Substitutions in a nanobody against a PemK/MazF family toxin

The target is a type II toxin-antitoxin system PemK/MazF family toxin from a Deltaproteobacteria bacterium.

Target sequence: MPVGVPRRWHVYVVDREPRVGTKPGKQRPCLAIQPVEFGEAGLRSTVVLPTTTRLVRGEAFPLRVRVPAGVCRLAKDSDILIDQILARDNDLFRKDLGILPEGLQQEVRSALTEFLDLA

Starting nanobody (VHH), numbered sequentially along the chain: EVQLQASGGGLVQAGGSLRLSCAASRSIDSLRTMGWYRQAPGKQRELVASIYSNGVLDYPDSVKGRFAISRDNAENTVYLQMNSLKPEDTAVYYCNTRDRSQRLFWGQGTQVTVSS

Folding the sequences together gives this model.
């Protein structure tokens, strides 16, 4: 069952591609960054940032925000990929893993602002 | 490189209190976050409390109002005060830190056991 309208700052298990026949889609945890009001008003897609467990060494700001294992039910230390902004159909959202802690929300805001030159 | 030493675990009756300590091998002023996590047998590790260099505090609802994280910069130590303990709080507690380069360092765990 889909999770309904995805909520901002929640991490979800999201299929990367629509399912075709019996072929399973690839899934990854993604952070929803779109205010919920747009989905409540009828927008059928949600903007997300994917995560990866392929961690990099050294300076990662603003391209990555590192999330320790145990946050949002993530099994491994992960990076939120700031530069990989994606829109996904709401029907691809499978499971809500929980809300990102406020301190990490602030870091993501700062990273997006810096990367996209929005200040 | 940051070395973390967690201590203060033990056995306590439900309703009791414990204070965990996490001593860092370098100045905690230079670190972005310090946090406490716990893992019970057969369960995933979960965030319990974090403190950010800008003063932001994070707690999950399961411990909010009962646990308090604090820091002592002079001692390079972060504390977790745990009050009104429940058997569900039984777990190995780990501290971690994230530095300015996003590197994560985990300490050894300390066992907390809450008896009914």
């Amino acid at each position: 069952m889909p999770v309904g309208v995805p909520r901002r700052w929640h991490v979800y298990v999201v299929d990367r591609e629509p399912r075709v026949g019996t072929k399973p889609g690839k899934q990854r945890p993604c952070l929803a960054i779109q205010p919920v009001e747009f989905g409540e008003a009828g927008l059928r897609s949600t903007v997300v940032l994917p995560t990866t467990t392929r961690l990099v060494r050294g300076e990662a700001f603003p391209l990555r925000v590192r999330v320790p294992a145990g946050v949002c039910r993530l099994a491994k230390d992960s990076d939120i990929l700031i530069d990989q902004i994606l829109a996904r159909d709401n029907d691809l959202f499978r499971k809500d893993l929980g809300i990102l802690p406020e301190g990490l929300q602030q870091e993501v805001r700062s990273a997006l602002t810096e990367f996209l030159d929005l200040a | 490189e940051v070395q973390l030493q967690a201590s203060g675990g033990g056995l306590v009756q439900a309703g009791g209190s414990l204070r965990l300590s996490c001593a860092a091998s370098r100045s905690i002023d230079s670190l972005r976050t310090m946090g406490w996590y716990r893992q019970a047998p057969g369960k995933q590790r979960e965030l319990v409390a974090s403190i950010y260099s800008n003063g932001v505090l994070d707690y999950p609802d399961s411990v909010k109002g009962r646990f308090a994280i604090s820091r002592d910069n002079a001692e390079n130590t972060v504390y977790l005060q745990m009050n009104s303990l429940k058997p569900e709080d039984t777990a190995v507690y780990y501290c971690n830190t994230r530095d300015r380069s996003q590197r994560l360092f985990w300490g050894q765990g300390t066992q907390v056991t809450v008896s009914s």

Every structure and outcome here is a computed prediction rather than a laboratory measurement.

The first variant makes L104→F in the binder's CDR3, where the leucine rests against target R66, P68 and D77. The substitution is predicted to weaken binding, and the starting design remains the running best. No reliable binding pose emerges, perhaps because the aromatic ring is too bulky for the space leucine fills.

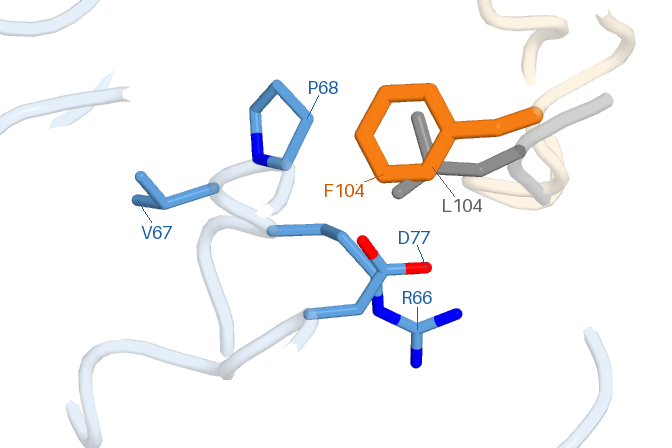
Binder L104→F beside target R66, V67, P68 and D77, with the old side chain gray, the new one orange and target residues blue. The close-ups each come from a single predicted structure, whose polar contacts are dashed; the discussion ignores those that don't recur across predictions.

The next variant combines D58→V, R98→L and S101→Y. Binder D58 lies against target P101 and E102 and hydrogen-bonds to the backbone of E102 and G103. Binder R98 contacts target R66 and forms a salt bridge with E107, while binder S101 only grazes target G58, E59 and A60. The combination scores below the starting design and cannot be placed with confidence. Removing the polar groups at 58 and 98 is a plausible cause, but the effects cannot be separated.

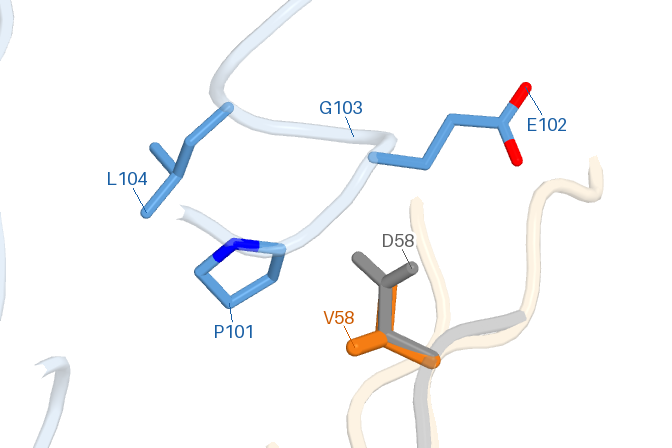
D58→V, overlaid on the earlier pose, near target P101, E102, G103 and L104.

V56→N changes a CDR2 residue in marginal contact with target G103 and Q106. It is predicted to diminish binding. The variant has no dependable pose, and valine's faint contacts do not explain the loss.

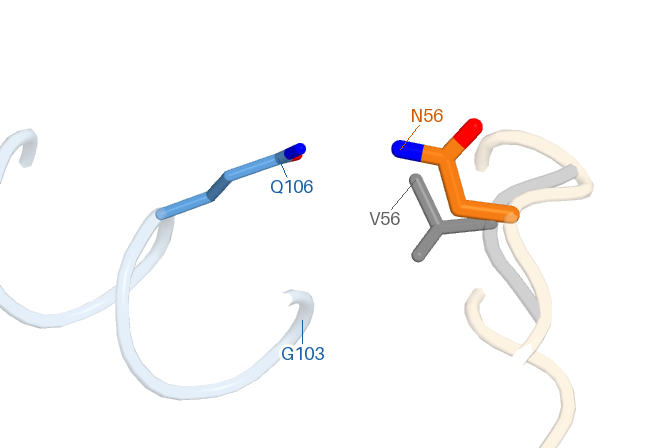
V56→N, overlaid on the earlier pose, beside target G103 and Q106.

Y52→W, S101→G and L104→F come together. Binder Y52 sits against target G103 and hydrogen-bonds to the backbone of target L104. Binder S101 skims target G58 to A60, and the binder's own L104 meets target R66, P68 and D77. The result is a predicted loss, with the pose uncertain. L104→F is unfavorable alone and could account for it, so little follows about the other two.

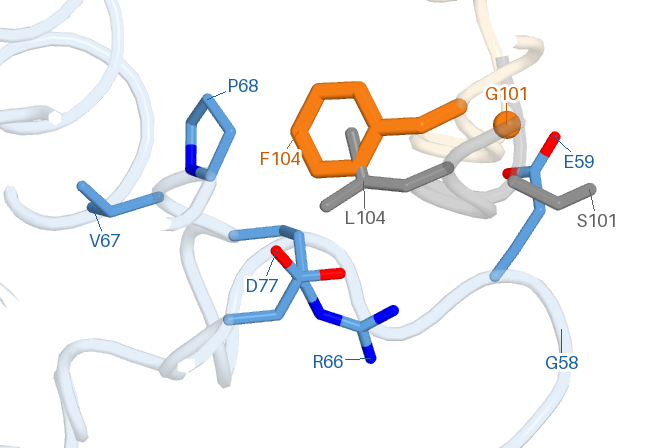
L104→F and S101→G with target G58, E59, R66, P68 and D77.

R98→K replaces the CDR3 arginine that leans on target R66 and pairs with target E107. It is predicted to strengthen binding greatly and becomes the running best. Lysine keeps both interactions and adds a hydrogen bond to the backbone of R66. Elsewhere, binder Y52 now touches and hydrogen-bonds to target E107, and binder V56 meets target E102. The smaller charged group probably fits better between R66 and E107, letting CDR2 settle closer.

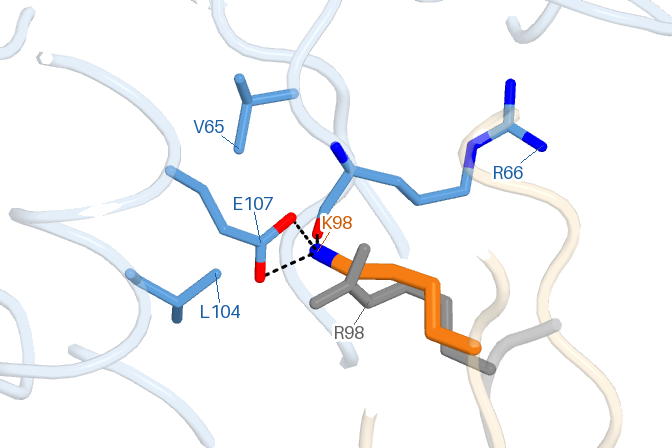
R98→K among target V65, R66, L104 and E107.

On that background, R32→I alters a CDR1 residue with no persistent target contact. The variant scores above the running best and takes its place, so K98 and I32 are both carried forward. Isoleucine lies against target E107. A compact nonpolar side chain may cover the carbon portion of the glutamate more steadily than a flexible arginine can.

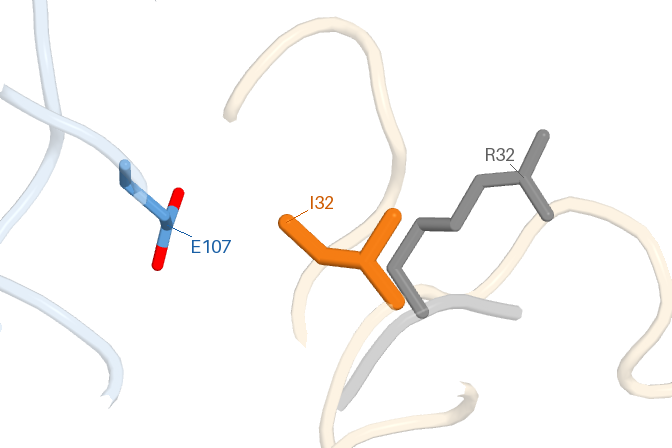
R32→I next to target E107.

S50→Y puts an aromatic ring at a CDR2 position where serine makes no lasting contact with the target. It is predicted to be damaging. The tyrosine reaches target G103 and L104, binder N96 meets target P68, and a close approach of like charges between binder D58 and target E102 disappears. However, target E107 loses its contact with binder I32 and its hydrogen bond with binder Y52. Those interactions appear to be worth more than the added surface.

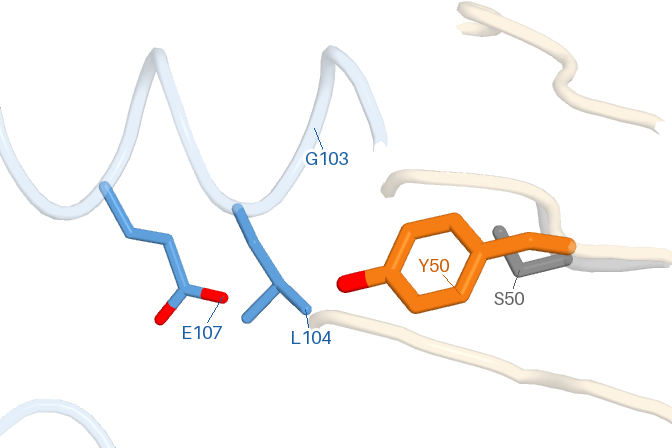
S50→Y with target G103, L104 and E107.

L104→F is tried again, now alongside K98 and I32, with the binder leucine still against target R66, P68 and D77. It scores far below the running best. Phenylalanine keeps those neighbors and adds target V67, but binder K98 no longer rests on R66. The ring may wedge this part of the interface out of its preferred fit, even though it touches more of the target.

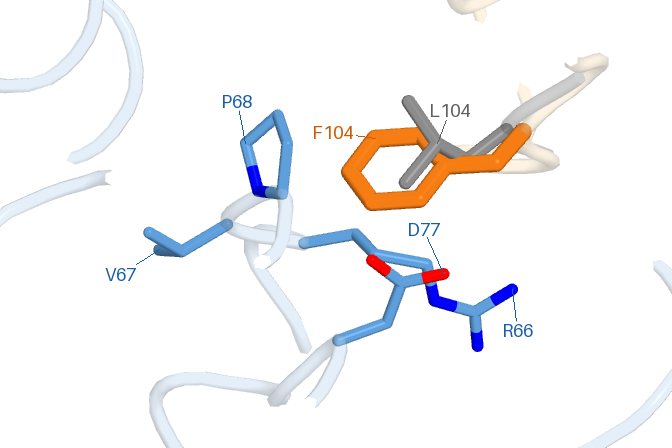
L104→F against target R66, V67, P68 and D77.

Y52→E replaces the CDR2 tyrosine that covers target G103 and E107 and hydrogen-bonds to the latter. A large predicted loss follows, and no trustworthy pose is found. Glutamate gives up the ring and would bring a negative charge close to E107, and both changes are likely to be costly.

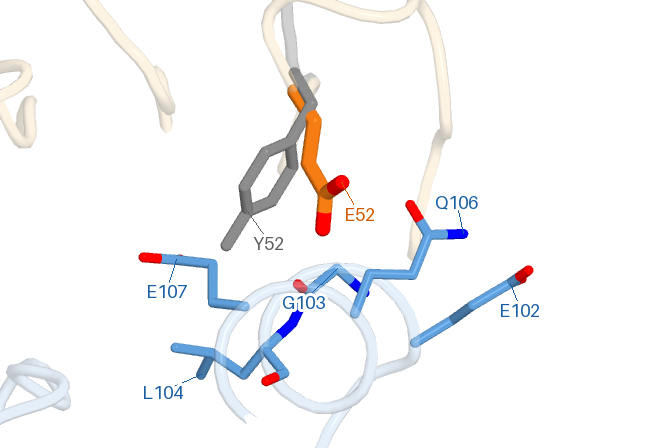
Y52→E, overlaid on the earlier pose, near target E102, G103, Q106 and E107.

L104→I exchanges the binder leucine on target R66, P68 and D77 for its isomer. Binding is predicted to weaken. Isoleucine touches the same residues and binder Q102 gains contact with R66, but binder I32 leaves target E107, and the backbone hydrogen bond between binder S101 and target A60 is lost. Branching nearer the main chain may shift CDR3.

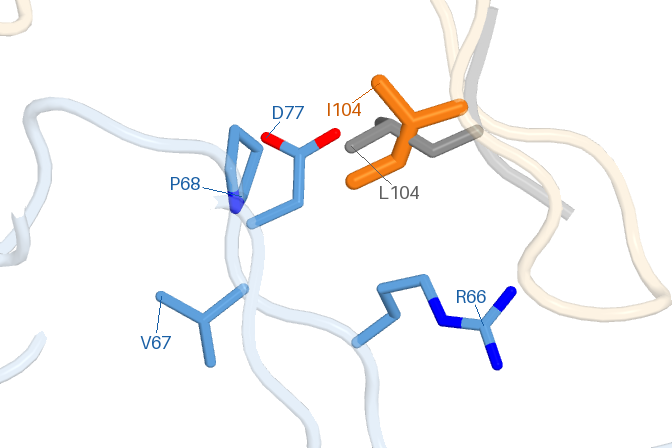
L104→I against target R66, V67, P68 and D77.

I32→K places a positive charge at the CDR1 position that touches target E107. The variant scores below the running best. Lysine still touches E107 but forms no salt bridge, and binder S101 loses its backbone hydrogen bond to target A60. Together with the original arginine, this suggests that the position suits a compact hydrophobic residue better than a long cationic one, despite the nearby acid.

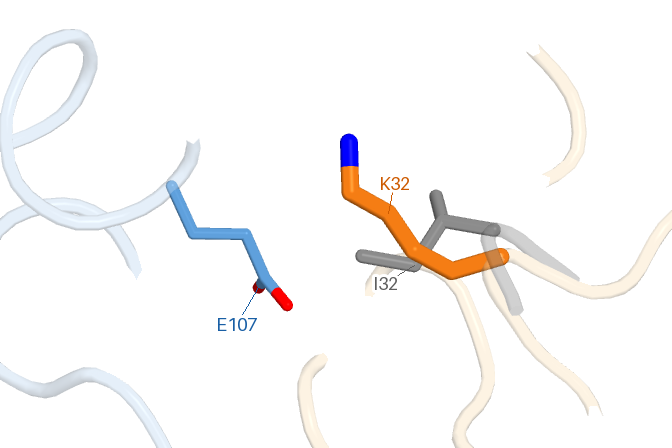
I32→K next to target E107.

Y52→T substitutes a small hydroxyl-bearing residue for the tyrosine on target G103 and E107. It is predicted to diminish binding sharply, leaving the pose unresolved. Threonine is probably too short to cover G103 and reach E107. Since a neutral replacement also fares badly, charge repulsion is unlikely to be the whole explanation for Y52→E.

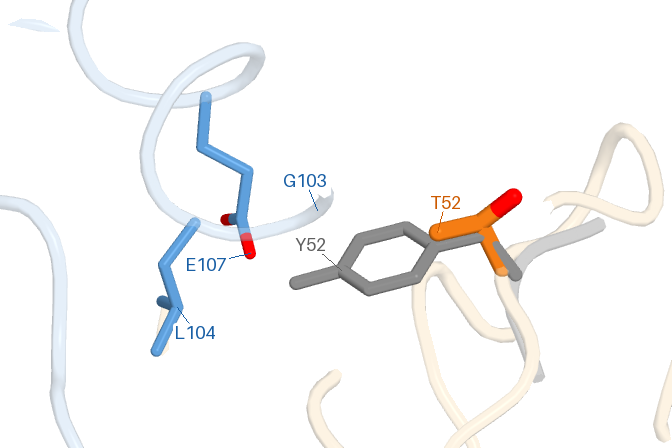
Y52→T, overlaid on the earlier pose, with target G103, L104 and E107.

Another variant joins D58→R, Q102→D and R103→N. Binder D58 hydrogen-bonds to the backbone of target E102 and G103, though it sits near the negative charge of E102. Binder Q102 lies on target A60, F61 and V65 and hydrogen-bonds with R66 and E107, while binder R103 just brushes target G58 and R66. The set is predicted to be severely damaging and yields no reliable pose. Arginine cannot accept hydrogen bonds as aspartate does, and an acid at binder 102 could repel E107, but neither effect is isolated.

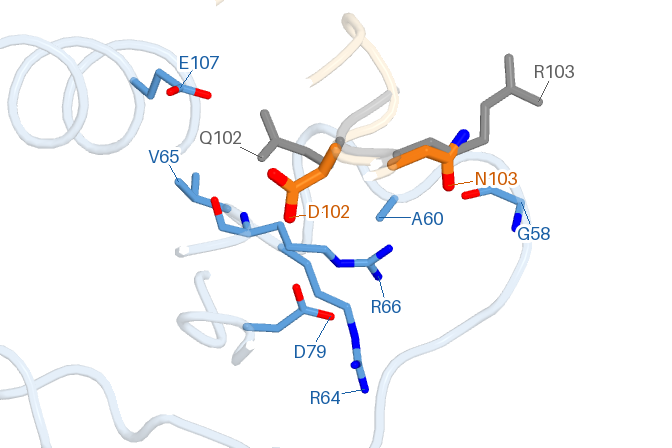
Q102→D and R103→N, overlaid on the earlier pose, near target G58, A60, V65, R66 and E107.

S101→A removes the hydroxyl from a CDR3 residue that touches target E59 and shares a backbone hydrogen bond with target A60. It is predicted to be tolerated, scoring about level, and the running best is unchanged. Alanine preserves both interactions, and binder W106 gains contact with target D77. The hydroxyl seems dispensable, as expected for a hydrogen bond made by the main chain.

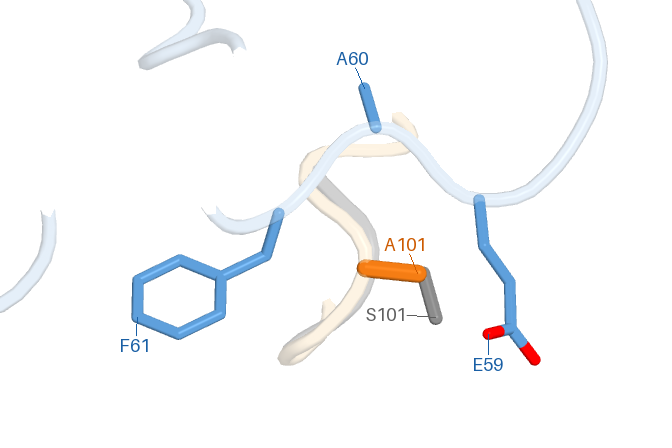
S101→A beside target E59, A60 and F61.

Q102→N shortens the CDR3 glutamine that spans target A60, F61 and V65 and hydrogen-bonds with R66 and E107. The predicted loss is large. Asparagine retains A60 and the bonds with R66, but gives up F61 and V65 and bonds to target D79 instead of E107. Target E107 also loses its contact with binder I32 and its hydrogen bond with binder Y52, and the backbone bond between binder L47 and target G70 breaks. The shorter amide apparently draws the binder into a less favorable position.

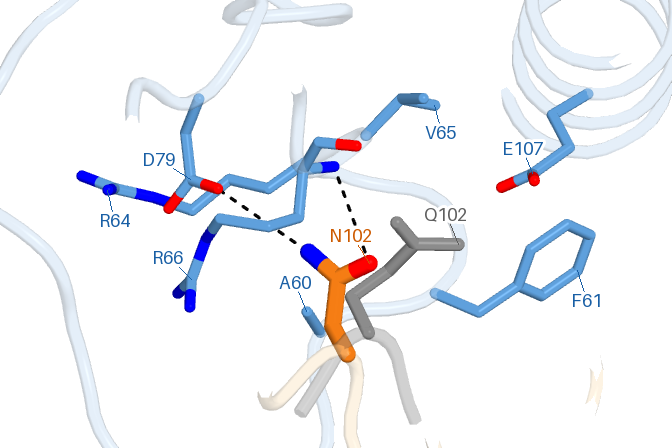
Q102→N among target A60, F61, V65, R66, D79 and E107.

V56→L enlarges the CDR2 valine that rests on target E102. It is predicted to weaken binding. Leucine still meets E102, but binder N54 loses its hydrogen bond to target Q106, and binder I32 parts from target E107. With asparagine also unfavorable here, valine's short, branched shape may be what fits.

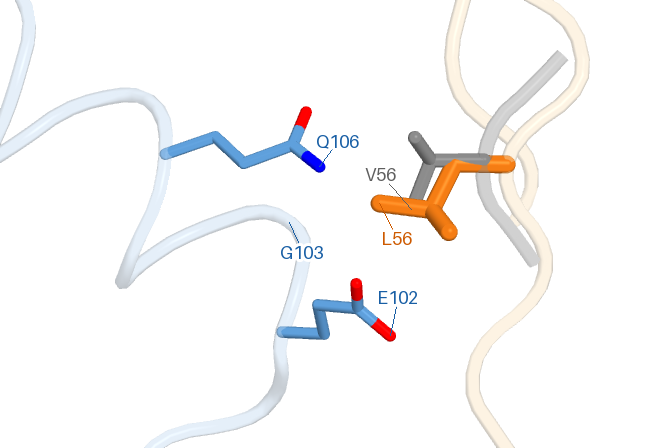
V56→L with target E102, G103 and Q106.

K98→D, R100→Y and L104→W all fall in CDR3. Binder K98 engages target R66 and forms the salt bridge with E107, binder R100 scarcely reaches target F61, and binder L104 lies on target R66, P68 and D77. The variant scores far below the running best and has no convincing pose. Charge reversal beside E107 and a large ring at binder 104 are both plausible causes, though no single substitution can be blamed.

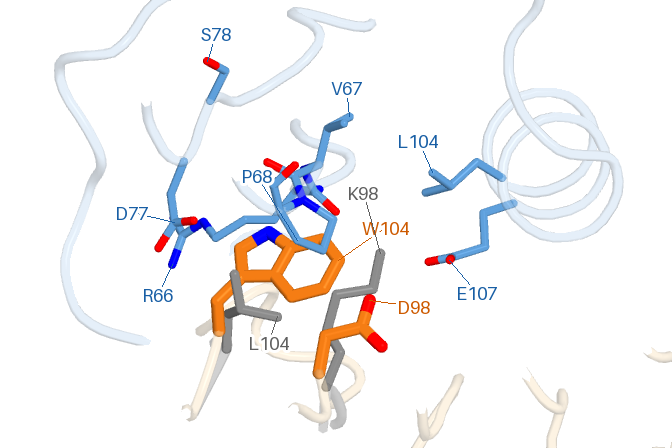
L104→W and K98→D, overlaid on the earlier pose, near target R66, P68, D77 and E107.

Q102→W puts an indole in place of the glutamine that contacts target A60, F61, V65, R66 and E107. Binding is predicted to weaken greatly, and the binder's placement becomes uncertain. Tryptophan is probably too large and cannot reproduce the amide's ability to both donate and accept hydrogen bonds.

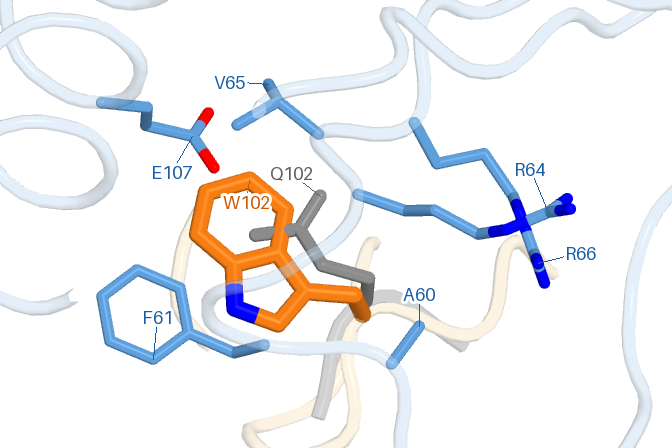
Q102→W, overlaid on the earlier pose, among target A60, F61, V65, R66 and E107.

T33→S, S101→G and R103→N are made together. Binder T33, in CDR1, has no stable target contact, S101 touches target E59 and bonds to the backbone of A60, and R103 grazes target G58 and R66. The combination is predicted to boost binding and becomes the running best. S33 likewise lacks a stable contact, G101 gives up E59 but keeps the A60 bond, and N103 forms a hydrogen bond to the backbone of target G58. That bond and glycine's flexibility may help CDR3 follow the target loop, but none of these substitutions is tested alone.

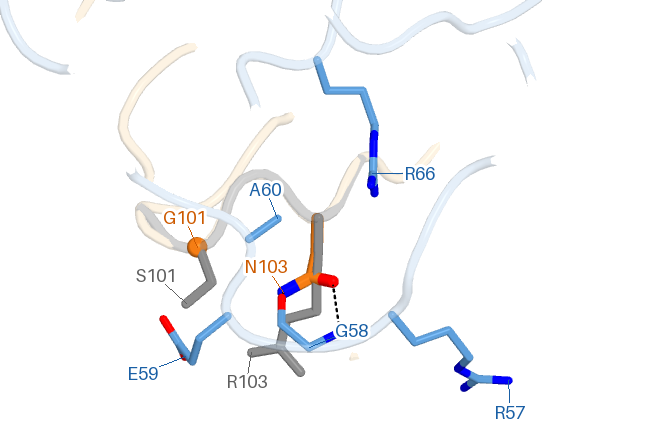
S101→G and R103→N beside target R57, G58, E59, A60 and R66.

The best design overall carries R32→I, T33→S, R98→K, S101→G and R103→N. It scores far above the starting design, and its interface is predicted with confidence.

Final sequence: EVQLQASGGGLVQAGGSLRLSCAASRSIDSLISMGWYRQAPGKQRELVASIYSNGVLDYPDSVKGRFAISRDNAENTVYLQMNSLKPEDTAVYYCNTKDRGQNLFWGQGTQVTVSS

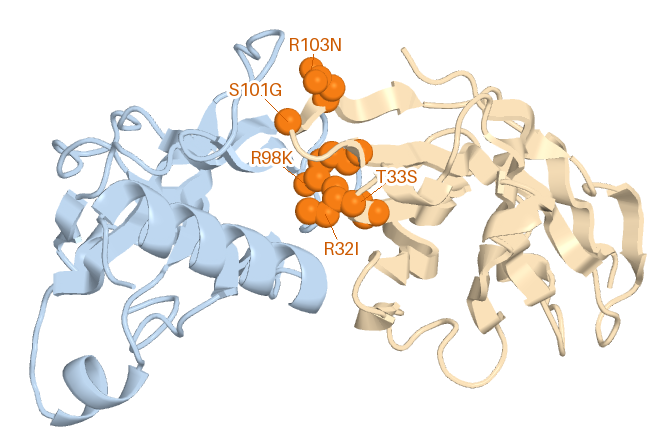
The whole final complex, with the target pale blue, the binder pale orange and side chains that differ from the start shown as orange spheres.

The predictions favor a binder that surrounds E107 on the target's helix while holding the strand at target R66. Binder K98 supplies the salt bridge and a bond to the R66 backbone, and lysine does much better there than arginine. Binder Q102 offers an amide long enough to link R66 and E107, Y52 brings a ring over target G103 and a hydroxyl to E107, and I32 adds compact nonpolar contact. At binder 104, leucine suits the surface of target R66, P68 and D77 better than isoleucine or phenylalanine.

Around that core, the predictions favor valine at binder 56 and accept a small residue at 101, where the backbone bonds to target A60. The best design also has binder N103 bonded to the backbone of target G58, and binder D58 to that of target E102 and G103, though these positions change only in combinations. Binder N54 and framework residues Y37, Q44, R45, L47 and W106 make further contacts whose importance is untested.

The changes predicted to be worth avoiding are added bulk at binder 50, 56, 102 or 104, a shorter amide at 102, a small or acidic residue at 52, and a long positive side chain at 32. Acids at 98 and 102 are also suspect, on the evidence of combined variants alone. Extra contact elsewhere does not bring a predicted gain in any variant that loosens the interactions around target E107.